# Nanobody swaps against a DUF3223 domain-containing protein

The starting design is a 119-residue nanobody that rests all three CDR loops and part of its framework on a DUF3223 domain-containing protein from Pseudomonadota.

Target: MARGKPVVLDSISFDNQSQAHAFFQEILQRYVPGEIVSPEDSIHLTGLFKRHPSYPEKVGPGVNYFEVKPAEFGSQCFCAVLMDGSKEGFSYKKCVTQRLD

Starting nanobody: EVQLVESGGGLVQPGGSLRLSCAASGRTDGILYMGWFRQAPGQEREFVALIFSYVDIADYSDSAKGRFTISRDNAKNTVYLQMNSLKPEDTGVYFCAALRLGRTAERYWGQGTQVTVSS

A model of the two together, with the target as the first chain:
Amino acid sequence: MARGKPVVLDSISFDNQSQAHAFFQEILQRYVPGEIVSPEDSIHLTGLFKRHPSYPEKVGPGVNYFEVKPAEFGSQCFCAVLMDGSKEGFSYKKCVTQRLD
Amino acid sequence: EVQLVESGGGLVQPGGSLRLSCAASGRTDGILYMGWFRQAPGQEREFVALIFSYVDIADYSDSAKGRFTISRDNAKNTVYLQMNSLKPEDTGVYFCAALRLGRTAERYWGQGTQVTVSS
Repeated sequence: MARGKPVVLDSISFDNQSQAHAFFQEILQRYVPGEIVSPEDSIHLTGLFKRHPSYPEKVGPGVNYFEVKPAEFGSQCFCAVLMDGSKEGFSYKKCVTQRLD
Repeated sequence: EVQLVESGGGLVQPGGSLRLSCAASGRTDGILYMGWFRQAPGQEREFVALIFSYVDIADYSDSAKGRFTISRDNAKNTVYLQMNSLKPEDTGVYFCAALRLGRTAERYWGQGTQVTVSS
């Protein structure tokens, strides 16, 4: 069932947001806090992070790689590690649902 | 360990072109990307371009977009940076870089190759 718009990333495409959500949820569940996301998974996250609402300010150092960090209520989230060493935790769900004009 | 060897630097007039090469050897499994950074005298090393190891996807700095193209030859474990429409502000030492991911993230650097753009 096609509901909502396709999600098209540089590395992979999904027919709808539900498929993208499930894909990244499964990636997140492969890790525990403190772990570095594998090279293969990082490629997909690089494209996904470009959809983040706060992404437009990637004028500086750019994204280097990804980690998983603790989040509220015992959960976890992805964290972008930037080229200058700074870190930006983010919700993959916001990236999936972000409208791109 | 990953060893990176650059070549292709030199002196060129404004508007000219150069092609840099970087050959990788050693433990190349786990490399997320290879790419190029540059450093002008008195400045910090800045990102120029990268290309991912597993897919033909590249990223560029704002200053490189439209003028530089990064590419990869998997048979030679080599990445290239084609630099066109060179400007004096492109002058600096260009370093090949690789990021290897495992239990830690480790960045490896080449020795650098000088690019000088002047009349």

Numbering runs sequentially along each chain, without an antibody scheme. The nanobody's CDR1 and CDR2 cover a target helix bearing P39, S42, I43 and T46, while CDR3 lies against the target's I36 and a strand carrying N64 and Y65. Binder Y33 and R107 hydrogen-bond to target N64, and framework F47 touches target M83.

All structures and outcomes here are computed predictions, untested by experiment. Each trial makes swaps in the nanobody and is compared with the incumbent, the best design up to that point.

## Trial 1: L99N+T104V

Does L99N+T104V make this binder stickier to the target? No, it is predicted to be far less sticky. In CDR3, L99 lies against target N64 and Y65, while T104 only grazes target I36. The variant has no reliable docked position, and neither swap can be blamed separately. The starting design remains the incumbent.

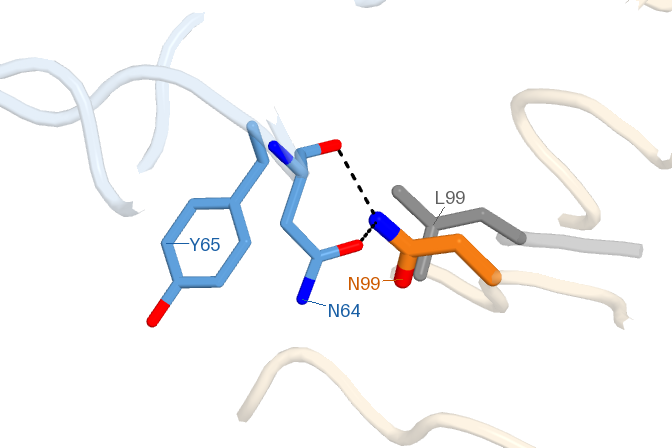
L99N beside target N64 and Y65, with the old side chain gray, the new one orange and target residues blue. Dashes in these pictures mark polar contacts in a single prediction; the discussion ignores those that don't recur across predictions.

## Trial 2: F52L

Rate F52L: helps, hurts, or neutral? It helps, by prediction. This CDR2 phenylalanine contacts target I43 and T46, and leucine keeps the I43 contact. Elsewhere, binder L32 gains target Y65, binder Y33 packs against target N64, and framework F37 reaches target M83. A smaller hydrophobic side chain may let the whole face settle closer. F52L joins the incumbent.

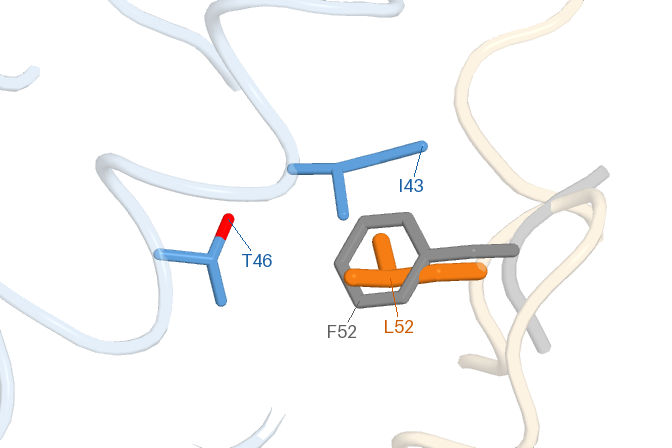
F52L beside target I43 and T46.

## Trial 3: G30L

Should G30L be considered a gain-of-binding variant? No, predicted binding is neutral. The CDR1 glycine hardly reaches target P39, whereas leucine rests against it. An added contact at the rim evidently need not improve a design, and G30 stays.

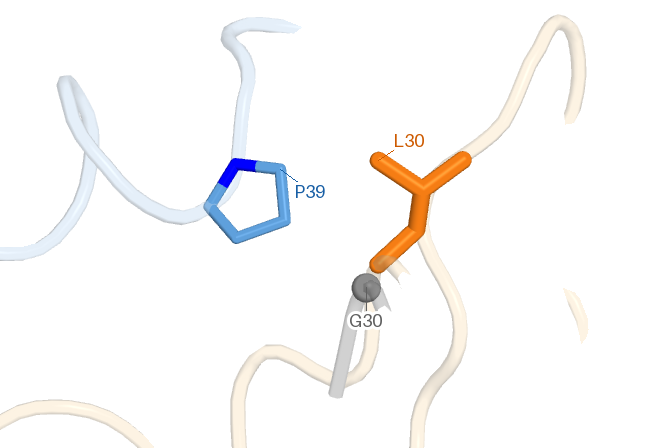
G30L beside target P39.

## Trial 4: L32D

Does L32D make this binder stickier? No, the predicted loss is large. L32 in CDR1 sits among target P39, S42 and Y65, bridging helix and strand. With aspartate, no convincing complex emerges, probably because a charge is costly to bury against these uncharged neighbors. The swap is dropped.

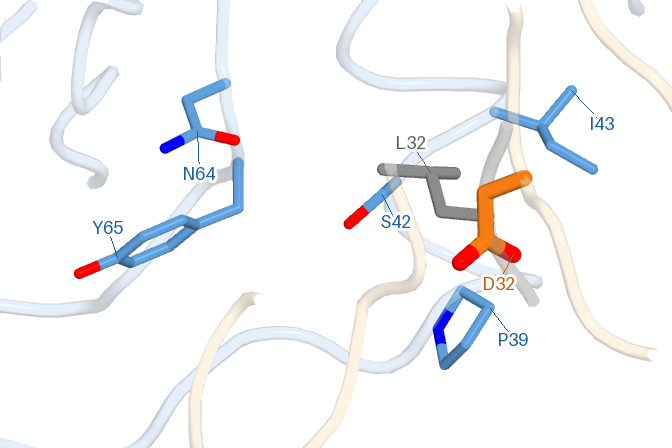
L32D among target P39, S42, I43, N64 and Y65.

## Trial 5: L101N

Rate L101N: helps, hurts, or neutral? It is predicted to hurt badly. L101 in CDR3 fills a hydrophobic patch formed by target I36, P39 and Y65. Asparagine is similar in size but polar, and the variant's placement becomes uncertain. The patch likely needs a nonpolar partner, and L101 is retained.

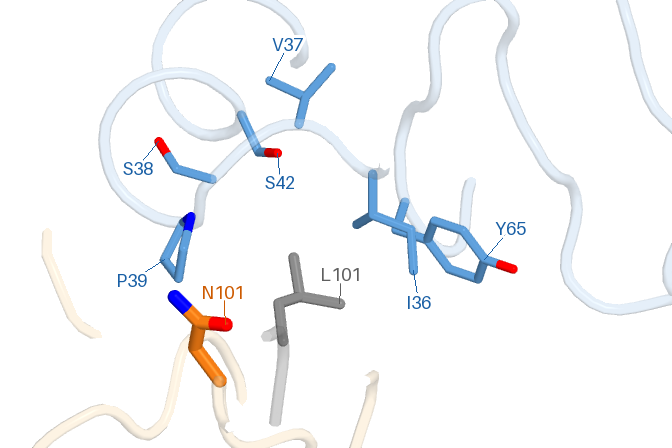
L101N near target I36, P39 and Y65.

## Trial 6: I31T+I57V

Should I31T+I57V be considered a gain-of-binding variant? Yes, it gains predicted binding. Position 31 in CDR1 only brushes target P39, before and after. In CDR2, I57 touches target D10 and S11, while the shorter valine touches only D10. These contacts do not explain the gain or show which swap supplies it. Both enter the incumbent.

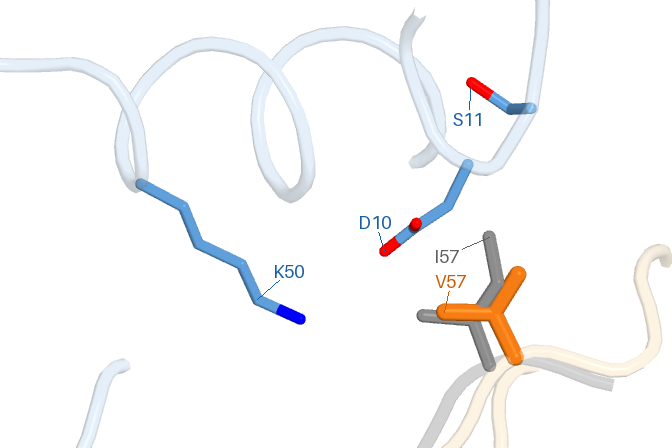
I57V beside target D10, S11 and K50.

## Trial 7: L99V+R107W

Does L99V+R107W make this binder stickier? No, it is modelled as much less sticky. Both CDR3 residues face target N64: L99 lies against it and target Y65, and R107 hydrogen-bonds to it. Valine shortens one side chain, while tryptophan replaces a flexible hydrogen-bond donor with a rigid ring system. Either could explain the lack of a dependable binding position, and neither is kept.

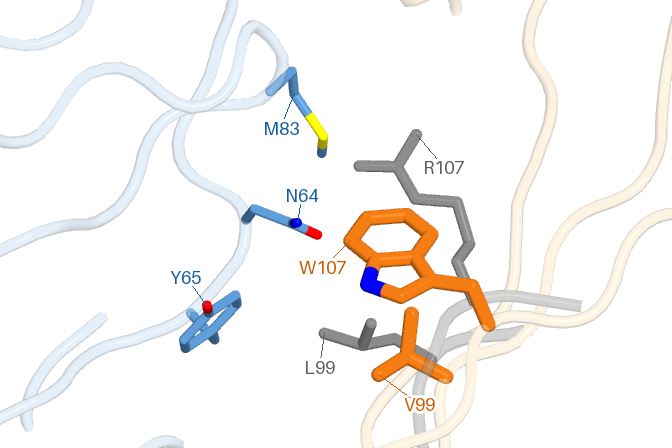
L99V+R107W near target N64, Y65 and M83.

## Trial 8: G30Y

Rate G30Y: helps, hurts, or neutral? The prediction is neutral. Tyrosine, like glycine, only skims target P39, and binder Y33 loses its packing against target N64. Together with G30L, this suggests that position 30 tolerates bulk without profiting from it. The incumbent stands.

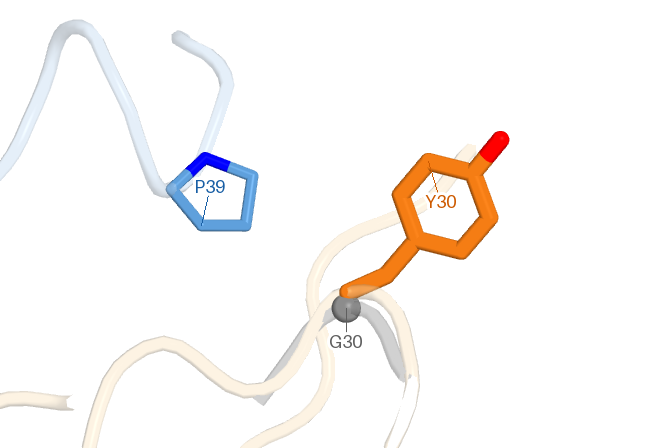
G30Y beside target P39.

## Trial 9: T31S+L52T

Should T31S+L52T be considered a gain-of-binding variant? No, predicted binding falls sharply. Binder T31 has little contact with target P39, but L52 now rests on both target I43 and T46. The variant finds no clear placement. A short, polar threonine covering that helix poorly is the likelier cause, though the swaps are not separated. Both are discarded.

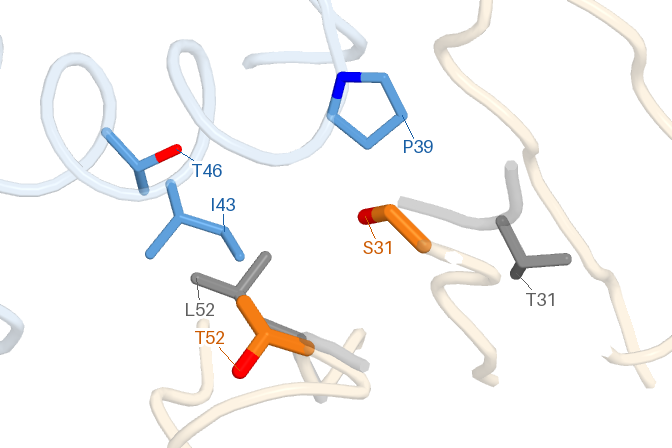
T31S+L52T near target P39, I43 and T46.

## Trial 10: L32F+V55I+L99N

Does L32F+V55I+L99N make this binder stickier? Yes, it is predicted to be stickier. F32 gives up target P39, keeps S42 and Y65, and adds I43 and N64. In CDR2, I55 retains target I43 and extends to S11. N99 trades leucine's packing for hydrogen bonds to target N64, including its backbone, and framework F47 gains target P61.

An amide plausibly suits the strand's polar groups, but no swap can claim the gain alone. L99N also appears in the loss of trial 1, so its companions or the surrounding sequence seem to matter. All three swaps are carried forward.

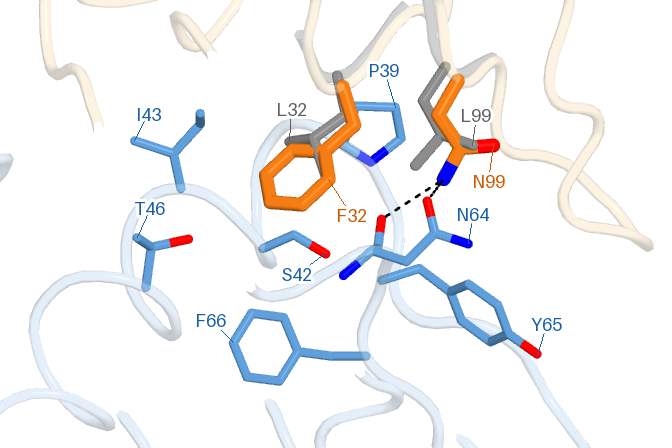
L32F+L99N among target S42, I43, N64, Y65 and F66.

## Trial 11: A105L

Rate A105L: helps, hurts, or neutral? It hurts severely in the prediction. The methyl group of A105 in CDR3 sits against target Y65. Leucine is also nonpolar, yet leaves no credible docked arrangement, which suggests there is little spare room by the ring. Alanine stays.

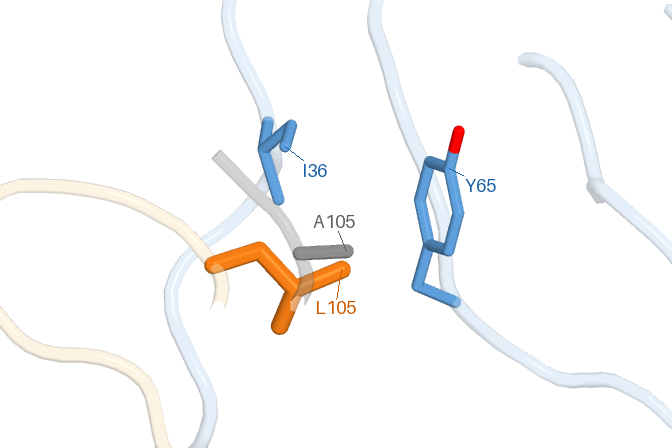
A105L near target I36 and Y65.

## Trial 12: I55R+D59L+L101V

Should I55R+D59L+L101V be considered a gain-of-binding variant? No, it loses much of its predicted binding. Arginine brings charge to where I55 meets target S11 and I43. Binder D59 in CDR2 only grazes target Y55 and G62, and valine shortens L101's reach toward target I36, P39 and Y65. The variant cannot be placed reliably, perhaps because two hydrophobic contacts suffer at once. None of the swaps is kept.

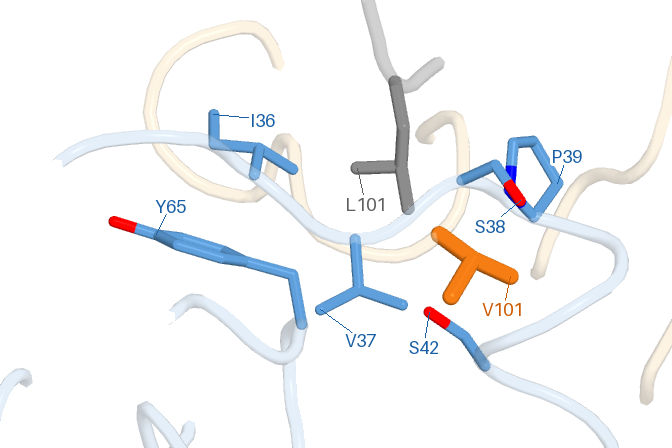
L101V near target I36, P39 and Y65.

## Trial 13: V57N

Does V57N make this binder stickier? No, it is predicted to be less sticky. Valine leans on target D10, whereas asparagine hydrogen-bonds to target D10 and K50. These charged groups may already be well served by water, so the new bonds might not repay the cost of displacing it. V57 remains.

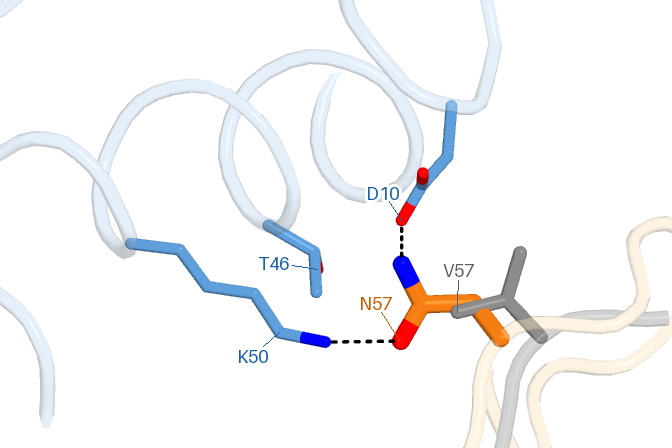
V57N beside target D10, T46 and K50.

## Trial 14: A105W

Rate A105W: helps, hurts, or neutral? It is expected to hurt greatly. Tryptophan might in principle stack on target Y65, where the alanine rests, but the variant has no trustworthy docking position. As with leucine, crowding is a reasonable inference, and the swap is dropped.

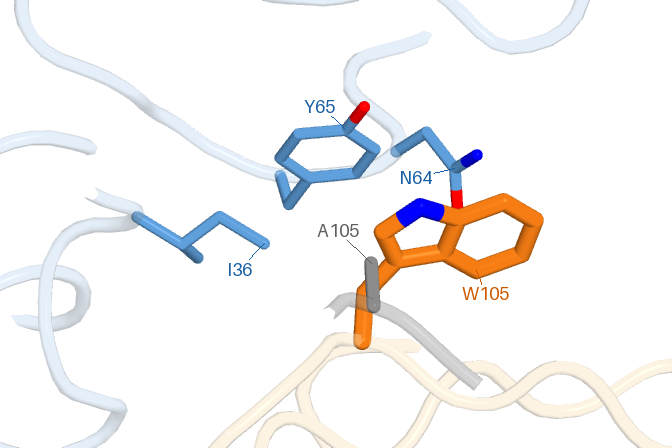
A105W near target I36, N64 and Y65.

## Trial 15: I55Y+V57N+R103Y

Should I55Y+V57N+R103Y be considered a gain-of-binding variant? No, the computed loss of binding is large. I55 contacts target S11 and I43, V57 contacts target D10, and R103 in CDR3 scarcely meets target I36. The variant has no well-defined placement. V57N alone costs less, so one or both bulky tyrosines probably add to the damage. The incumbent is unchanged.

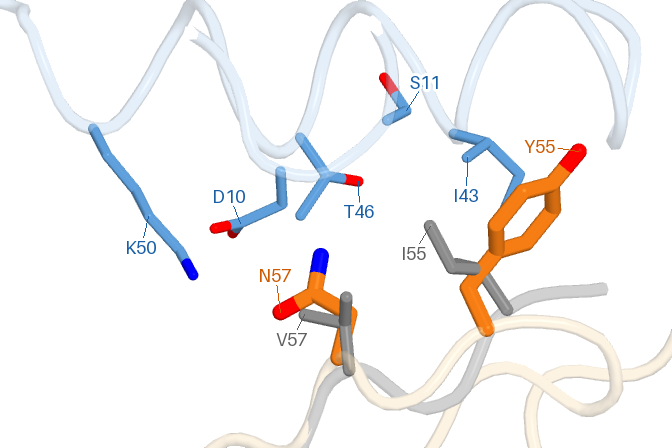
I55Y+V57N near target D10, S11, I43 and K50.

## Trial 16: Y33Q+Y54P+T104R

Does Y33Q+Y54P+T104R make this binder stickier? No, predicted stickiness drops steeply. Y33 in CDR1 hydrogen-bonds to target N64 and packs against it and M83. Y54 in CDR2 covers target P39 and I43, while T104 is marginal to target I36. Losing two rings and constraining a loop with proline could each explain why no convincing complex forms. All three swaps are set aside.

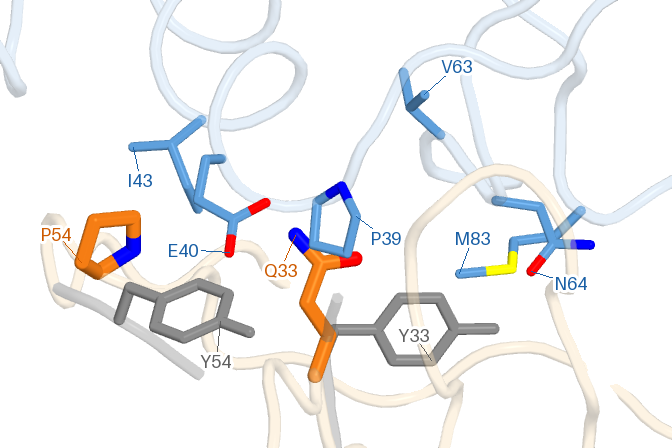
Y33Q+Y54P near target P39, I43, N64 and M83.

## Trial 17: L52Y+A105M

Rate L52Y+A105M: helps, hurts, or neutral? It hurts predicted binding. Y52 still meets target I43 and T46, and M105 still meets target Y65. Binder F32 exchanges target N64 for T46, and binder D59 gains a salt bridge to target K50, which is not enough to prevent the loss. Both swaps add bulk where smaller residues have fared better, so they may shift the fit. Neither is kept.

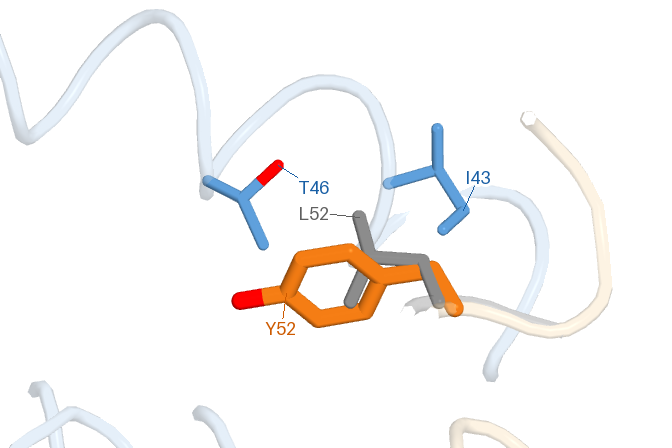
L52Y beside target I43 and T46.

## Trial 18: Y54L

Should Y54L be considered a gain-of-binding variant? Yes, it is predicted to gain binding. Leucine preserves tyrosine's contacts with target P39 and I43 and adds E40, although binder F32 loses target I43. As at position 52, a compact aliphatic side chain seems to fit this helix better than a ring. Y54L joins the incumbent.

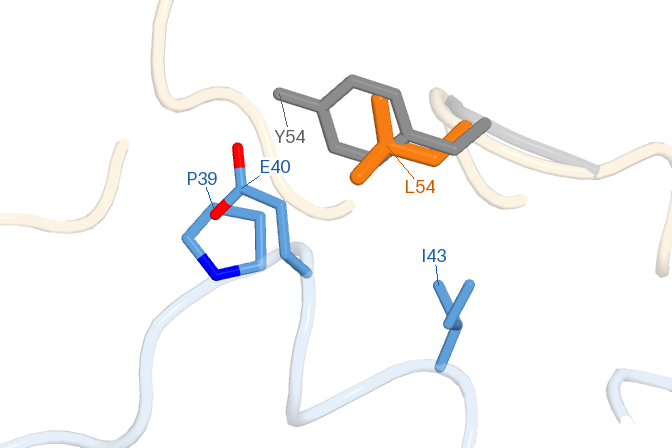
Y54L beside target P39, E40 and I43.

## Trial 19: Y33E

Does Y33E make this binder stickier? No, it is predicted to be far less sticky. Tyrosine supplies both a hydrogen bond to target N64 and packing against N64 and M83. Glutamate can accept hydrogen bonds, but removes the ring and brings a charge toward the methionine. That probably explains the lack of a reliable docked position, and Y33 stays.

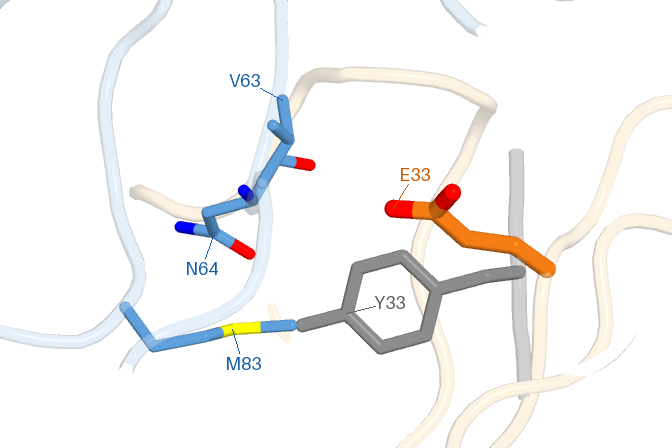
Y33E near target V63, N64 and M83.

## The resulting design

The best design overall comes from trial 18 and carries I31T+L32F+F52L+Y54L+V55I+I57V+L99N. It is predicted to bind far better than the start, and its interface is modelled with confidence.

Final nanobody: EVQLVESGGGLVQPGGSLRLSCAASGRTDGTFYMGWFRQAPGQEREFVALILSLIDVADYSDSAKGRFTISRDNAKNTVYLQMNSLKPEDTGVYFCAANRLGRTAERYWGQGTQVTVSS

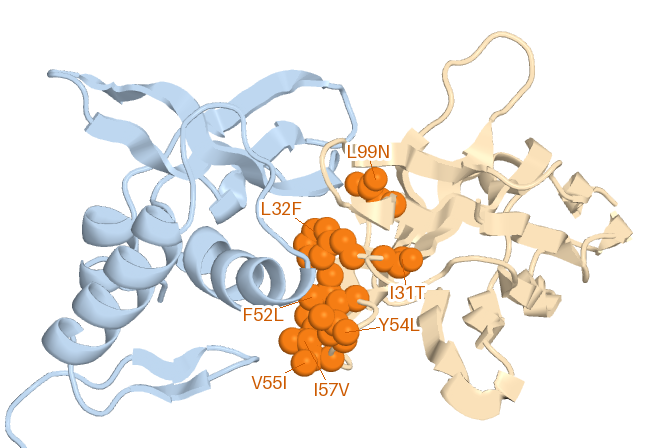
The whole final complex, with the target pale blue, the binder pale orange and side chains that differ from the start shown as orange spheres.

## What this target wants from a binder

Along the target helix from P39 to T46, the predictions favor medium-sized aliphatic residues: leucine at binder positions 52 and 54, with isoleucine at 55 as part of a successful combination. Binder position 32 suits a hydrophobic bridge to the strand, and its final phenylalanine touches target S42, N64, Y65 and F66.

Around target N64, the favored design combines hydrogen bonds from binder Y33 and N99 with packing from R107, though N99 succeeds only alongside other swaps. Binder Y33, F37 and F47 cover target M83. By target Y65, the predictions favor leucine at binder position 101 and a small alanine at 105. At the edges, binder position 57 does better with valine than asparagine, and position 30 appears permissive.

The predictions argue against acidic residues at binder positions 32 and 33, a polar replacement at 101, and added bulk at 52 or 105. They reward close nonpolar fit more consistently than an extra hydrogen bond or salt bridge at the rim.